# Fitting an Antibody Fv to a Cannabis Gag Domain Protein

An arginine stands out from a proline-flanked stretch of helix and loop on our target, a retrotransposon gag domain-containing protein from Cannabis sativa. All structures and binding effects here are computed predictions, not measurements.

Target sequence: MLGQIVGFTTAAEIWVSLERTYSAASFARSSDFRTALQNLKKDELSASAYLQKLKTLCNTLASVGEPISSQEHLTYLLNGLGPEYNAFVTPILARPVKPTIEEVYTPFFSAMKPV

Starting Fv: VH: DVQLVESGGGLVQPGGSLRLSCTVSGININNYIMTWVRQAPGKGLEYIGYIDNDGDTNYADSVKGRFTISKDTSKNTVYLQMNSLRAEDTAVYYCAREDPVTLAFDLWGQGTLVTVSS VL: DIQMTQSPSTLSASVGDRVTITCQSSQNLASENVLSWYQQKPGKAPKLLIYWASVLQSGVPSRFSGSGSGTEFTLTISSLQPDDFATYYCAGLDSSQRYTFGQGTKLEIK

In silico complex, binder last:
Amino acid sequence: MLGQIVGFTTAAEIWVSLERTYSAASFARSSDFRTALQNLKKDELSASAYLQKLKTLCNTLASVGEPISSQEHLTYLLNGLGPEYNAFVTPILARPVKPTIEEVYTPFFSAMKPV
Amino acid sequence: DVQLVESGGGLVQPGGSLRLSCTVSGININNYIMTWVRQAPGKGLEYIGYIDNDGDTNYADSVKGRFTISKDTSKNTVYLQMNSLRAEDTAVYYCAREDPVTLAFDLWGQGTLVTVSS
Amino acid sequence: DIQMTQSPSTLSASVGDRVTITCQSSQNLASENVLSWYQQKPGKAPKLLIYWASVLQSGVPSRFSGSGSGTEFTLTISSLQPDDFATYYCAGLDSSQRYTFGQGTKLEIK
Repeated sequence: MLGQIVGFTTAAEIWVSLERTYSAASFARSSDFRTALQNLKKDELSASAYLQKLKTLCNTLASVGEPISSQEHLTYLLNGLGPEYNAFVTPILARPVKPTIEEVYTPFFSAMKPV
Repeated sequence: DVQLVESGGGLVQPGGSLRLSCTVSGININNYIMTWVRQAPGKGLEYIGYIDNDGDTNYADSVKGRFTISKDTSKNTVYLQMNSLRAEDTAVYYCAREDPVTLAFDLWGQGTLVTVSS
Repeated sequence: DIQMTQSPSTLSASVGDRVTITCQSSQNLASENVLSWYQQKPGKAPKLLIYWASVLQSGVPSRFSGSGSGTEFTLTISSLQPDDFATYYCAGLDSSQRYTFGQGTKLEIK
């Protein structure tokens, strides 16, 4: 093999290898963040702290090219509130029109308290 | 800057029909449940029913079979078709928006008067 | 449809008084707490005061408060002001996903 042919093949091989490595790392990162979303609970957090943590995780997924839909975002938010909020969550989800994620992030929703 | 404006009220004979309109500006009616509520003169508020974003409706028992709610999304307008009108249907008719978080009526129109009289 | 019964039907009070209006439903409301309170003045559309039985709507004075769950709910005005003389309505969401209003309580100046 001539040095230029080998260098070109090596550069192409390196380029393909970097693309595969980057894509695999990005996929592993997005899987980790989705797991963190599923496990995020309000528990002892203030409403504002919970909403900010949730927003940060969703923004992080978007930054790695794996944004979640507004409906998925709302689902994670409501499911993480815990059973003490079921009196609020259940009737909202029973209505045919759900709130937008922007409506949930208003100061009003952060002031809701458990029953 | 959000406005709900009812129109189409007036005098109608018993057994007649009338269609009310609620023209909305400042919000898209397809993002909300839109509701009709009426108030007979000197009386309280009475829920009529709603239309959702998919065009599905739900009615109070007092008006089922006689009243129909519909909408025209291109005009951002909700309609109340009232058939087989009776004297007890005489009222001011309001449209209102249901807020999807508070589950309450936070926006109301000014109302339109329907009088059912011979 | 459920029945929503308000009491009293008419209430006379003076500026500065603490007043309480009750609303009773014939059946438990959705999640026992989807109840709202409205104020209406003559010739005007109703104005939302309280939702979820106890949560104050934005812009409503803090002298208004609500409580209750299930079938019994109250609206309290802690120190009545001249602007508070009006008719008050509750509205509850039932398991059939329909609202019913109470018949109203007229609050009059004594």

Binder residues are marked VH or VL and numbered sequentially along each chain; unmarked residues belong to the target. Initially, VH Glu98 forms a salt bridge with Arg95, VH Tyr32 hydrogen-bonds to Glu103, and VL Trp52 lies against Phe88, Pro91 and Ile92. Each candidate is compared with the template, the best design so far.

## 1. VH N53D + VH V101G + VL A30L

If the binder takes on these substitutions, its engagement with the target will likely be enhanced. In CDR-L1, VL Leu30 reaches Pro91, where alanine made no lasting contact, plausibly adding nonpolar burial. VH Asp53 keeps its predecessor's contact with Val97. In CDR-H3, VH Gly101 gives up valine's packing on Pro99 and Phe108, while neighbouring VH Pro100 gains Val97. Credit cannot be divided, but all three carry into the new template.

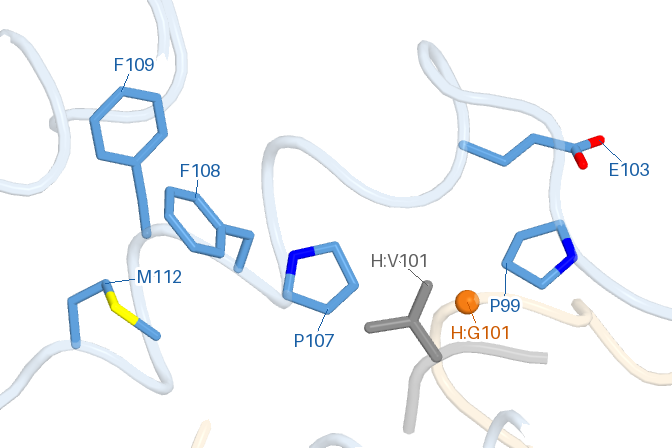
VH V101G near Pro99, Glu103, Pro107 and Phe108, with the old side chain gray, the new orange and target residues blue. Each close-up shows one of several predicted models, with close polar atoms joined by dashes; some don't hold up in repeat predictions, and the text doesn't count them.

## 2. VH D52E + VL W52Q + VL V55P

This candidate is probably far looser than the template, and no reliable complex emerges. VH Asp52 had touched Pro96, and VL Val55 had touched Ser110. Glutamine cannot reproduce the broad ring that VL Trp52 lays over Phe88, Pro91 and Ile92, making it a reasonable suspect, though proline may also distort CDR-L2.

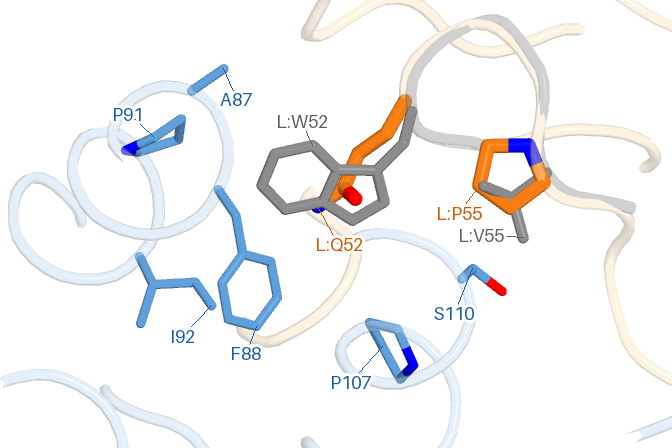
VL W52Q + VL V55P laid onto the template's pose near Phe88, Pro91, Ile92 and Ser110.

## 3. VH Y50L + VH E98D + VL L93I

In this variant, the predicted interaction is greatly weakened, with no dependable placement. All three positions adjoin Arg95: VH Tyr50 grazes it, VH Glu98 pairs with its charge, and VL Leu93 packs against it. Reshaping so much of the arginine's surroundings may spoil the fit.

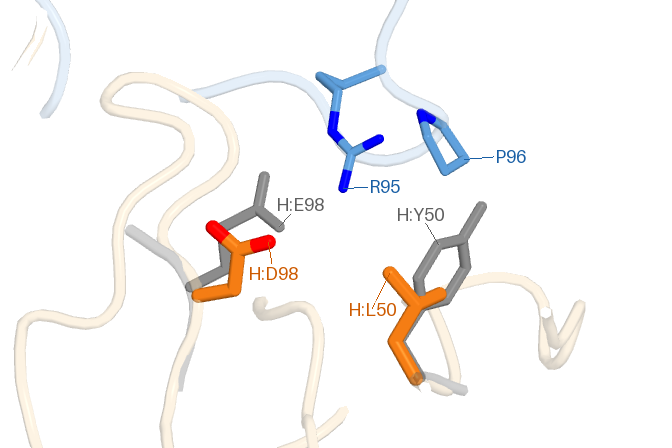
VH Y50L + VH E98D laid onto the template's pose beside Arg95 and Pro96.

## 4. VH I33E + VH L103I + VL S31Y

When these substitutions enter the template, modelled binding falls sharply and the pose becomes uncertain. VH Ile33 had covered Pro96 and Val97, which offer glutamate no compensating charge. VH Leu103 had met Pro91 and Arg95, and VL Ser31 had sat against Ala87 and Pro91. Altered branching at the former or added bulk at the latter could also interfere.

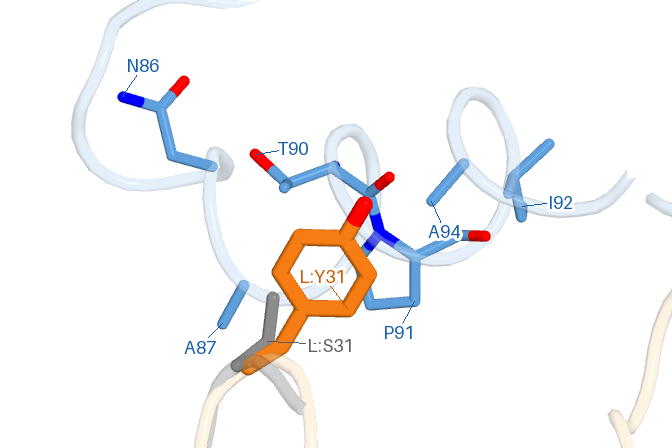
VL S31Y laid onto the template's pose near Ala87 and Pro91.

## 5. VH I33E + VH G101V + VL Y99H

This combination likely makes a much looser binder, again without a trustworthy pose. VH Gly101 had only skimmed the target, as had VL Tyr99 in CDR-L3. The recurrence of VH I33E suggests that a carboxylate suits the nonpolar Pro96 and Val97 poorly.

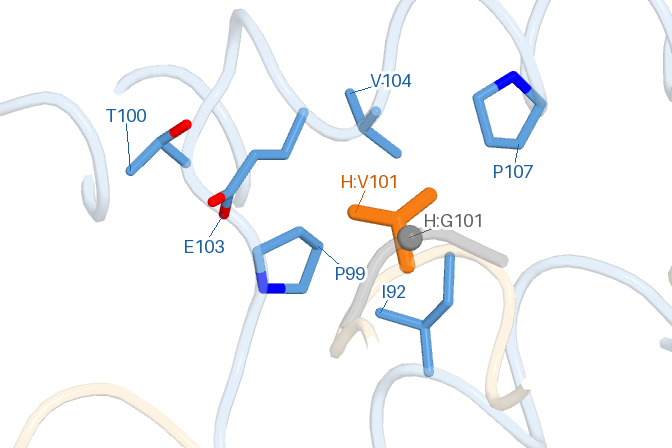
VH G101V laid onto the template's pose near Pro99, Glu103 and Pro107.

## 6. VH G101V + VH A104S + VL Y99H

With these substitutions, engagement will likely be impaired. VH Val101 packs against Pro99, Glu103 and Phe108, but VH Pro100 loses Val97 and VL Tyr51 loses Pro107, so valine may displace its neighbours. VH Ser104 stays off the target, and VL His99 only brushes Arg95. The milder loss than in candidate 5 adds to the suspicion of VH I33E.

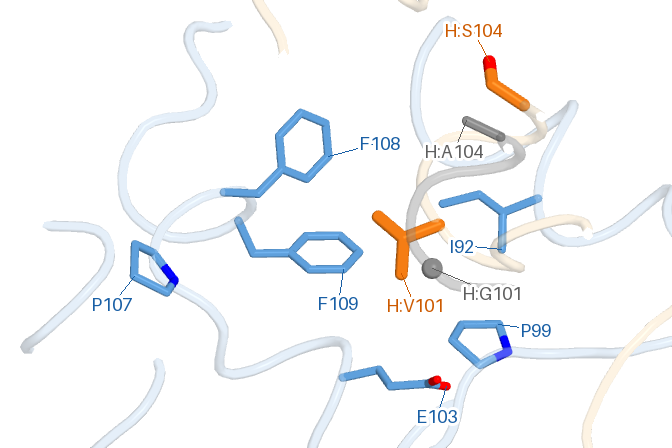
VH G101V + VH A104S, with Pro99, Glu103, Pro107 and Phe108 drawn.

## 7. VH Y32M + VH G101Y + VL L30D

This set is probably far looser than the template, and its placement is unresolved. Methionine lacks the hydroxyl that VH Tyr32 offers Glu103. Tyrosine may crowd the space around VH Gly101, and aspartate replaces VL Leu30's nonpolar contact on Pro91 with a charge. Any could contribute.

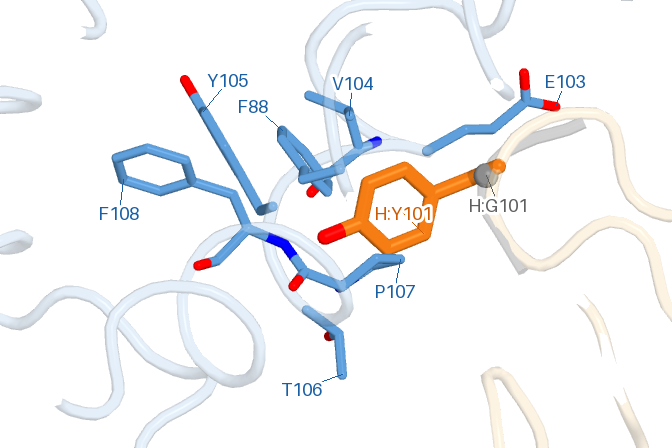
VH G101Y laid onto the template's pose near Phe88, Glu103, Pro107 and Phe108.

## 8. VH E98P + VL L30F + VL Y99M

Here the computed interaction is severely weakened, leaving no credible complex. Proline removes VH Glu98's salt bridge to Arg95 and constrains the base of CDR-H3, a plausible cause. The effects of a larger ring at VL Leu30, over Pro91, and of losing VL Tyr99's glancing contact with Arg95 cannot be separated from it.

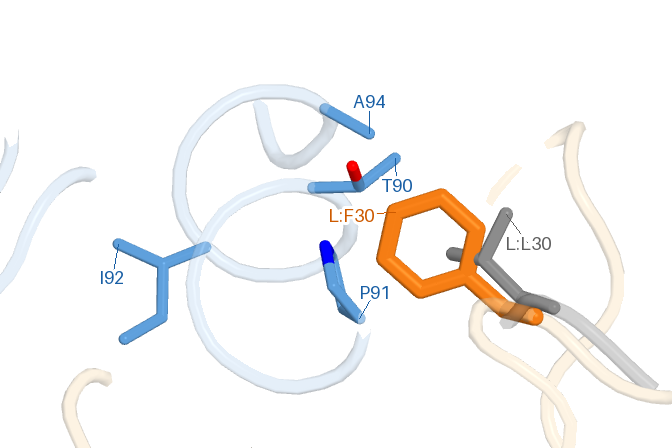
VL L30F laid onto the template's pose near Pro91 and Ala94.

## 9. VH D54E + VH D99H + VL V55I

When these substitutions are introduced, predicted binding improves. VH His99 packs against Glu103, which aspartate did not engage; removing a negative charge near that glutamate may help. VL Ile55, one carbon larger than valine, keeps Ser110 and adds Ala111. VH position 54 remains out of contact. This candidate becomes the template.

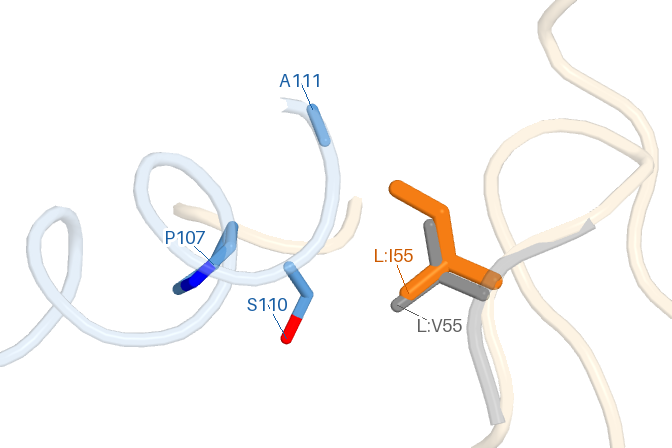
VL V55I beside Pro107, Ser110 and Ala111.

## 10. VH Y32A + VH P100V + VL W52D

These substitutions likely make a looser binder, and the Fv docks differently. VH Ala32 loses the bond to Glu103. VH Val100 leaves proline's site along Val97, Lys98 and Pro99 for Leu51, Tyr105 and Phe109. VL Asp52 abandons tryptophan's hydrophobic patch for a salt bridge with Lys55 and a hydrogen bond to Asn59. The new contacts apparently fail to repay the old.

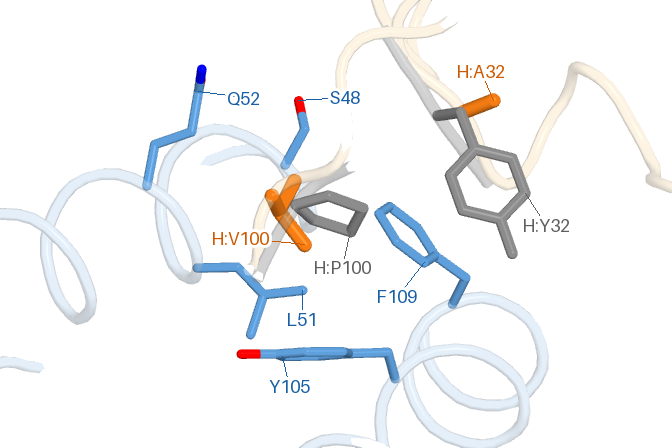
VH P100V + VH Y32A, with the old binder laid onto the new pose near Leu51, Tyr105 and Phe109.

## 11. VH E98D + VL Y99H

If the binder takes on this pair, engagement will likely be enhanced. The shorter VH Asp98 retains the Arg95 salt bridge, and VL His99, like tyrosine, only grazes that arginine. Elsewhere, VH His99 gains a hydrogen bond to Glu103, VL Ser31 gains one to the Ala87 backbone, and VL Leu30 reaches Ala94, although some packing is lost. A subtle resettling may explain the gain.

Both substitutions join the template. Each appeared earlier in poorer candidates, so a losing combination need not condemn every member.

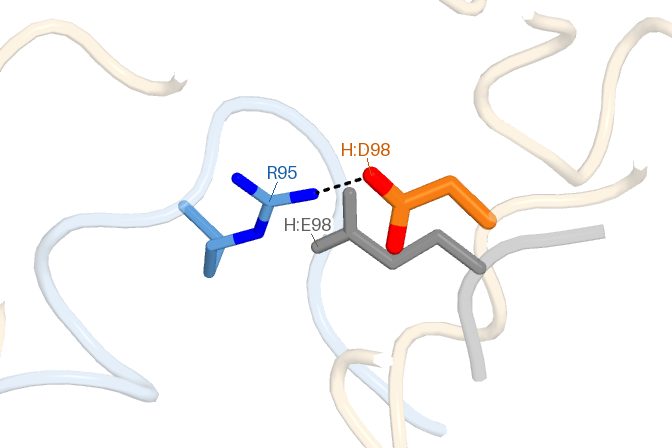
VH E98D beside Arg95.

## 12. VL W52V + VL I55N

This CDR-L2 pair is probably looser than the template. VL Trp52 had spanned Phe88, Pro91, Ile92 and Pro107, whereas valine just reaches Ala87. VL Asn55 keeps Ser110 but loses isoleucine's contacts with Thr106 and Pro107. Reduced nonpolar coverage of the helices is the likely cost.

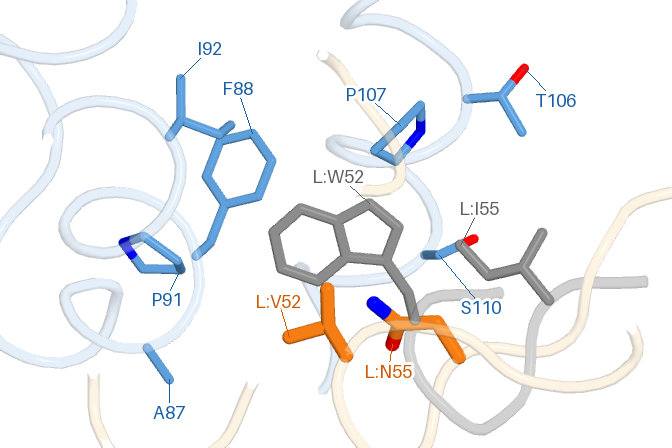
VL W52V + VL I55N near Phe88, Pro91, Ile92, Pro107 and Ser110.

## 13. VH D52I + VH G101Y + VL Q97W

In this variant, the modelled interaction is greatly weakened. VH Ile52 still meets Pro96, and VH Tyr101 packs widely, including on Phe88, Ile92 and Val104. However, VL Trp97 forfeits glutamine's hydrogen bonds to Arg95 and the Ala94 backbone, while VH Asp53 and VH Pro100 lose Val97. The added bulk seems to cost polar pairing and fit.

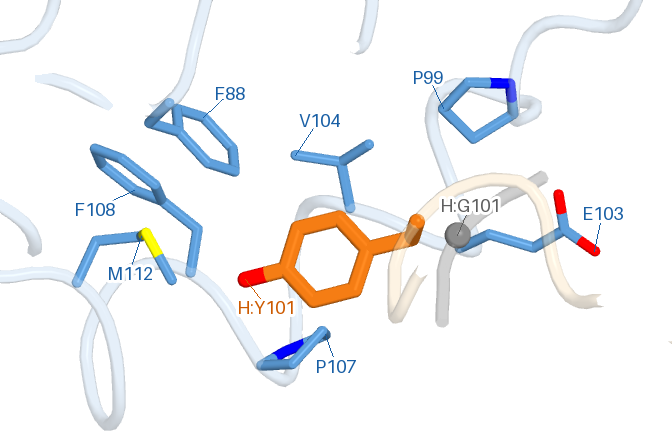
VH G101Y among Phe88, Pro99, Val104 and Pro107.

## 14. VH Y32L + VH I33T + VH D52P

When these substitutions enter the template, expected binding drops steeply, and no convincing pose remains. Leucine cannot make VH Tyr32's hydrogen bond to Glu103. Threonine offers Pro96 and Val97 less nonpolar surface than VH Ile33, and proline at VH position 52 may bend CDR-H2 away from Pro96.

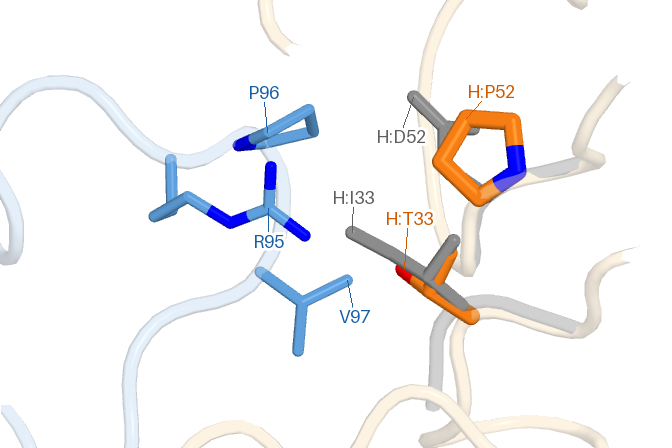
VH I33T + VH D52P laid onto the template's pose near Arg95, Pro96 and Val97.

## What the target favors

Candidate 11 is the best overall, with a confidently modelled interface and predicted binding far better than the start.

Final Fv: VH: DVQLVESGGGLVQPGGSLRLSCTVSGININNYIMTWVRQAPGKGLEYIGYIDDEGDTNYADSVKGRFTISKDTSKNTVYLQMNSLRAEDTAVYYCARDHPGTLAFDLWGQGTLVTVSS VL: DIQMTQSPSTLSASVGDRVTITCQSSQNLLSENVLSWYQQKPGKAPKLLIYWASILQSGVPSRFSGSGSGTEFTLTISSLQPDDFATYYCAGLDSSQRHTFGQGTKLEIK

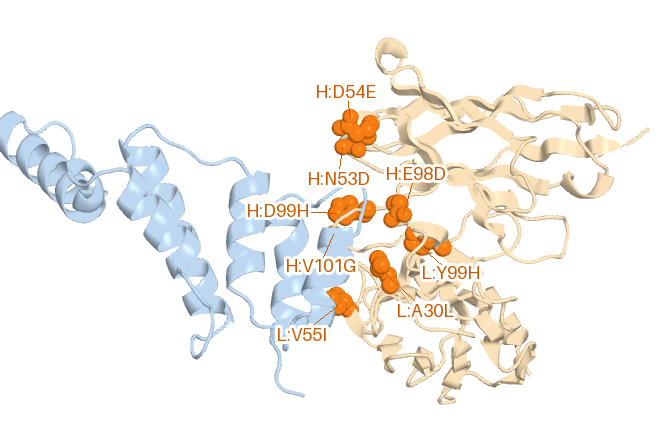
The final complex, target pale blue and binder pale orange, with side chains that differ from the start as orange spheres.

The predictions favor surrounding Arg95 with an acid at VH 98, glutamine at VL 97 and leucines at VH 103 and VL 93. Glu103 is best served by hydrogen-bond donors, VH Tyr32 and VH His99. Nonpolar side chains suit the rest: VH Ile33 and VH Pro100 on the loop around Val97, and VL Leu30, VL Trp52 and VL Ile55 along the helices.

They disfavor bulk in place of VH Gly101, charge at VH 33, a smaller residue at VL 52, and loss of the polar partners of Arg95 and Glu103. Since substitutions always came in groups, these preferences remain inferences.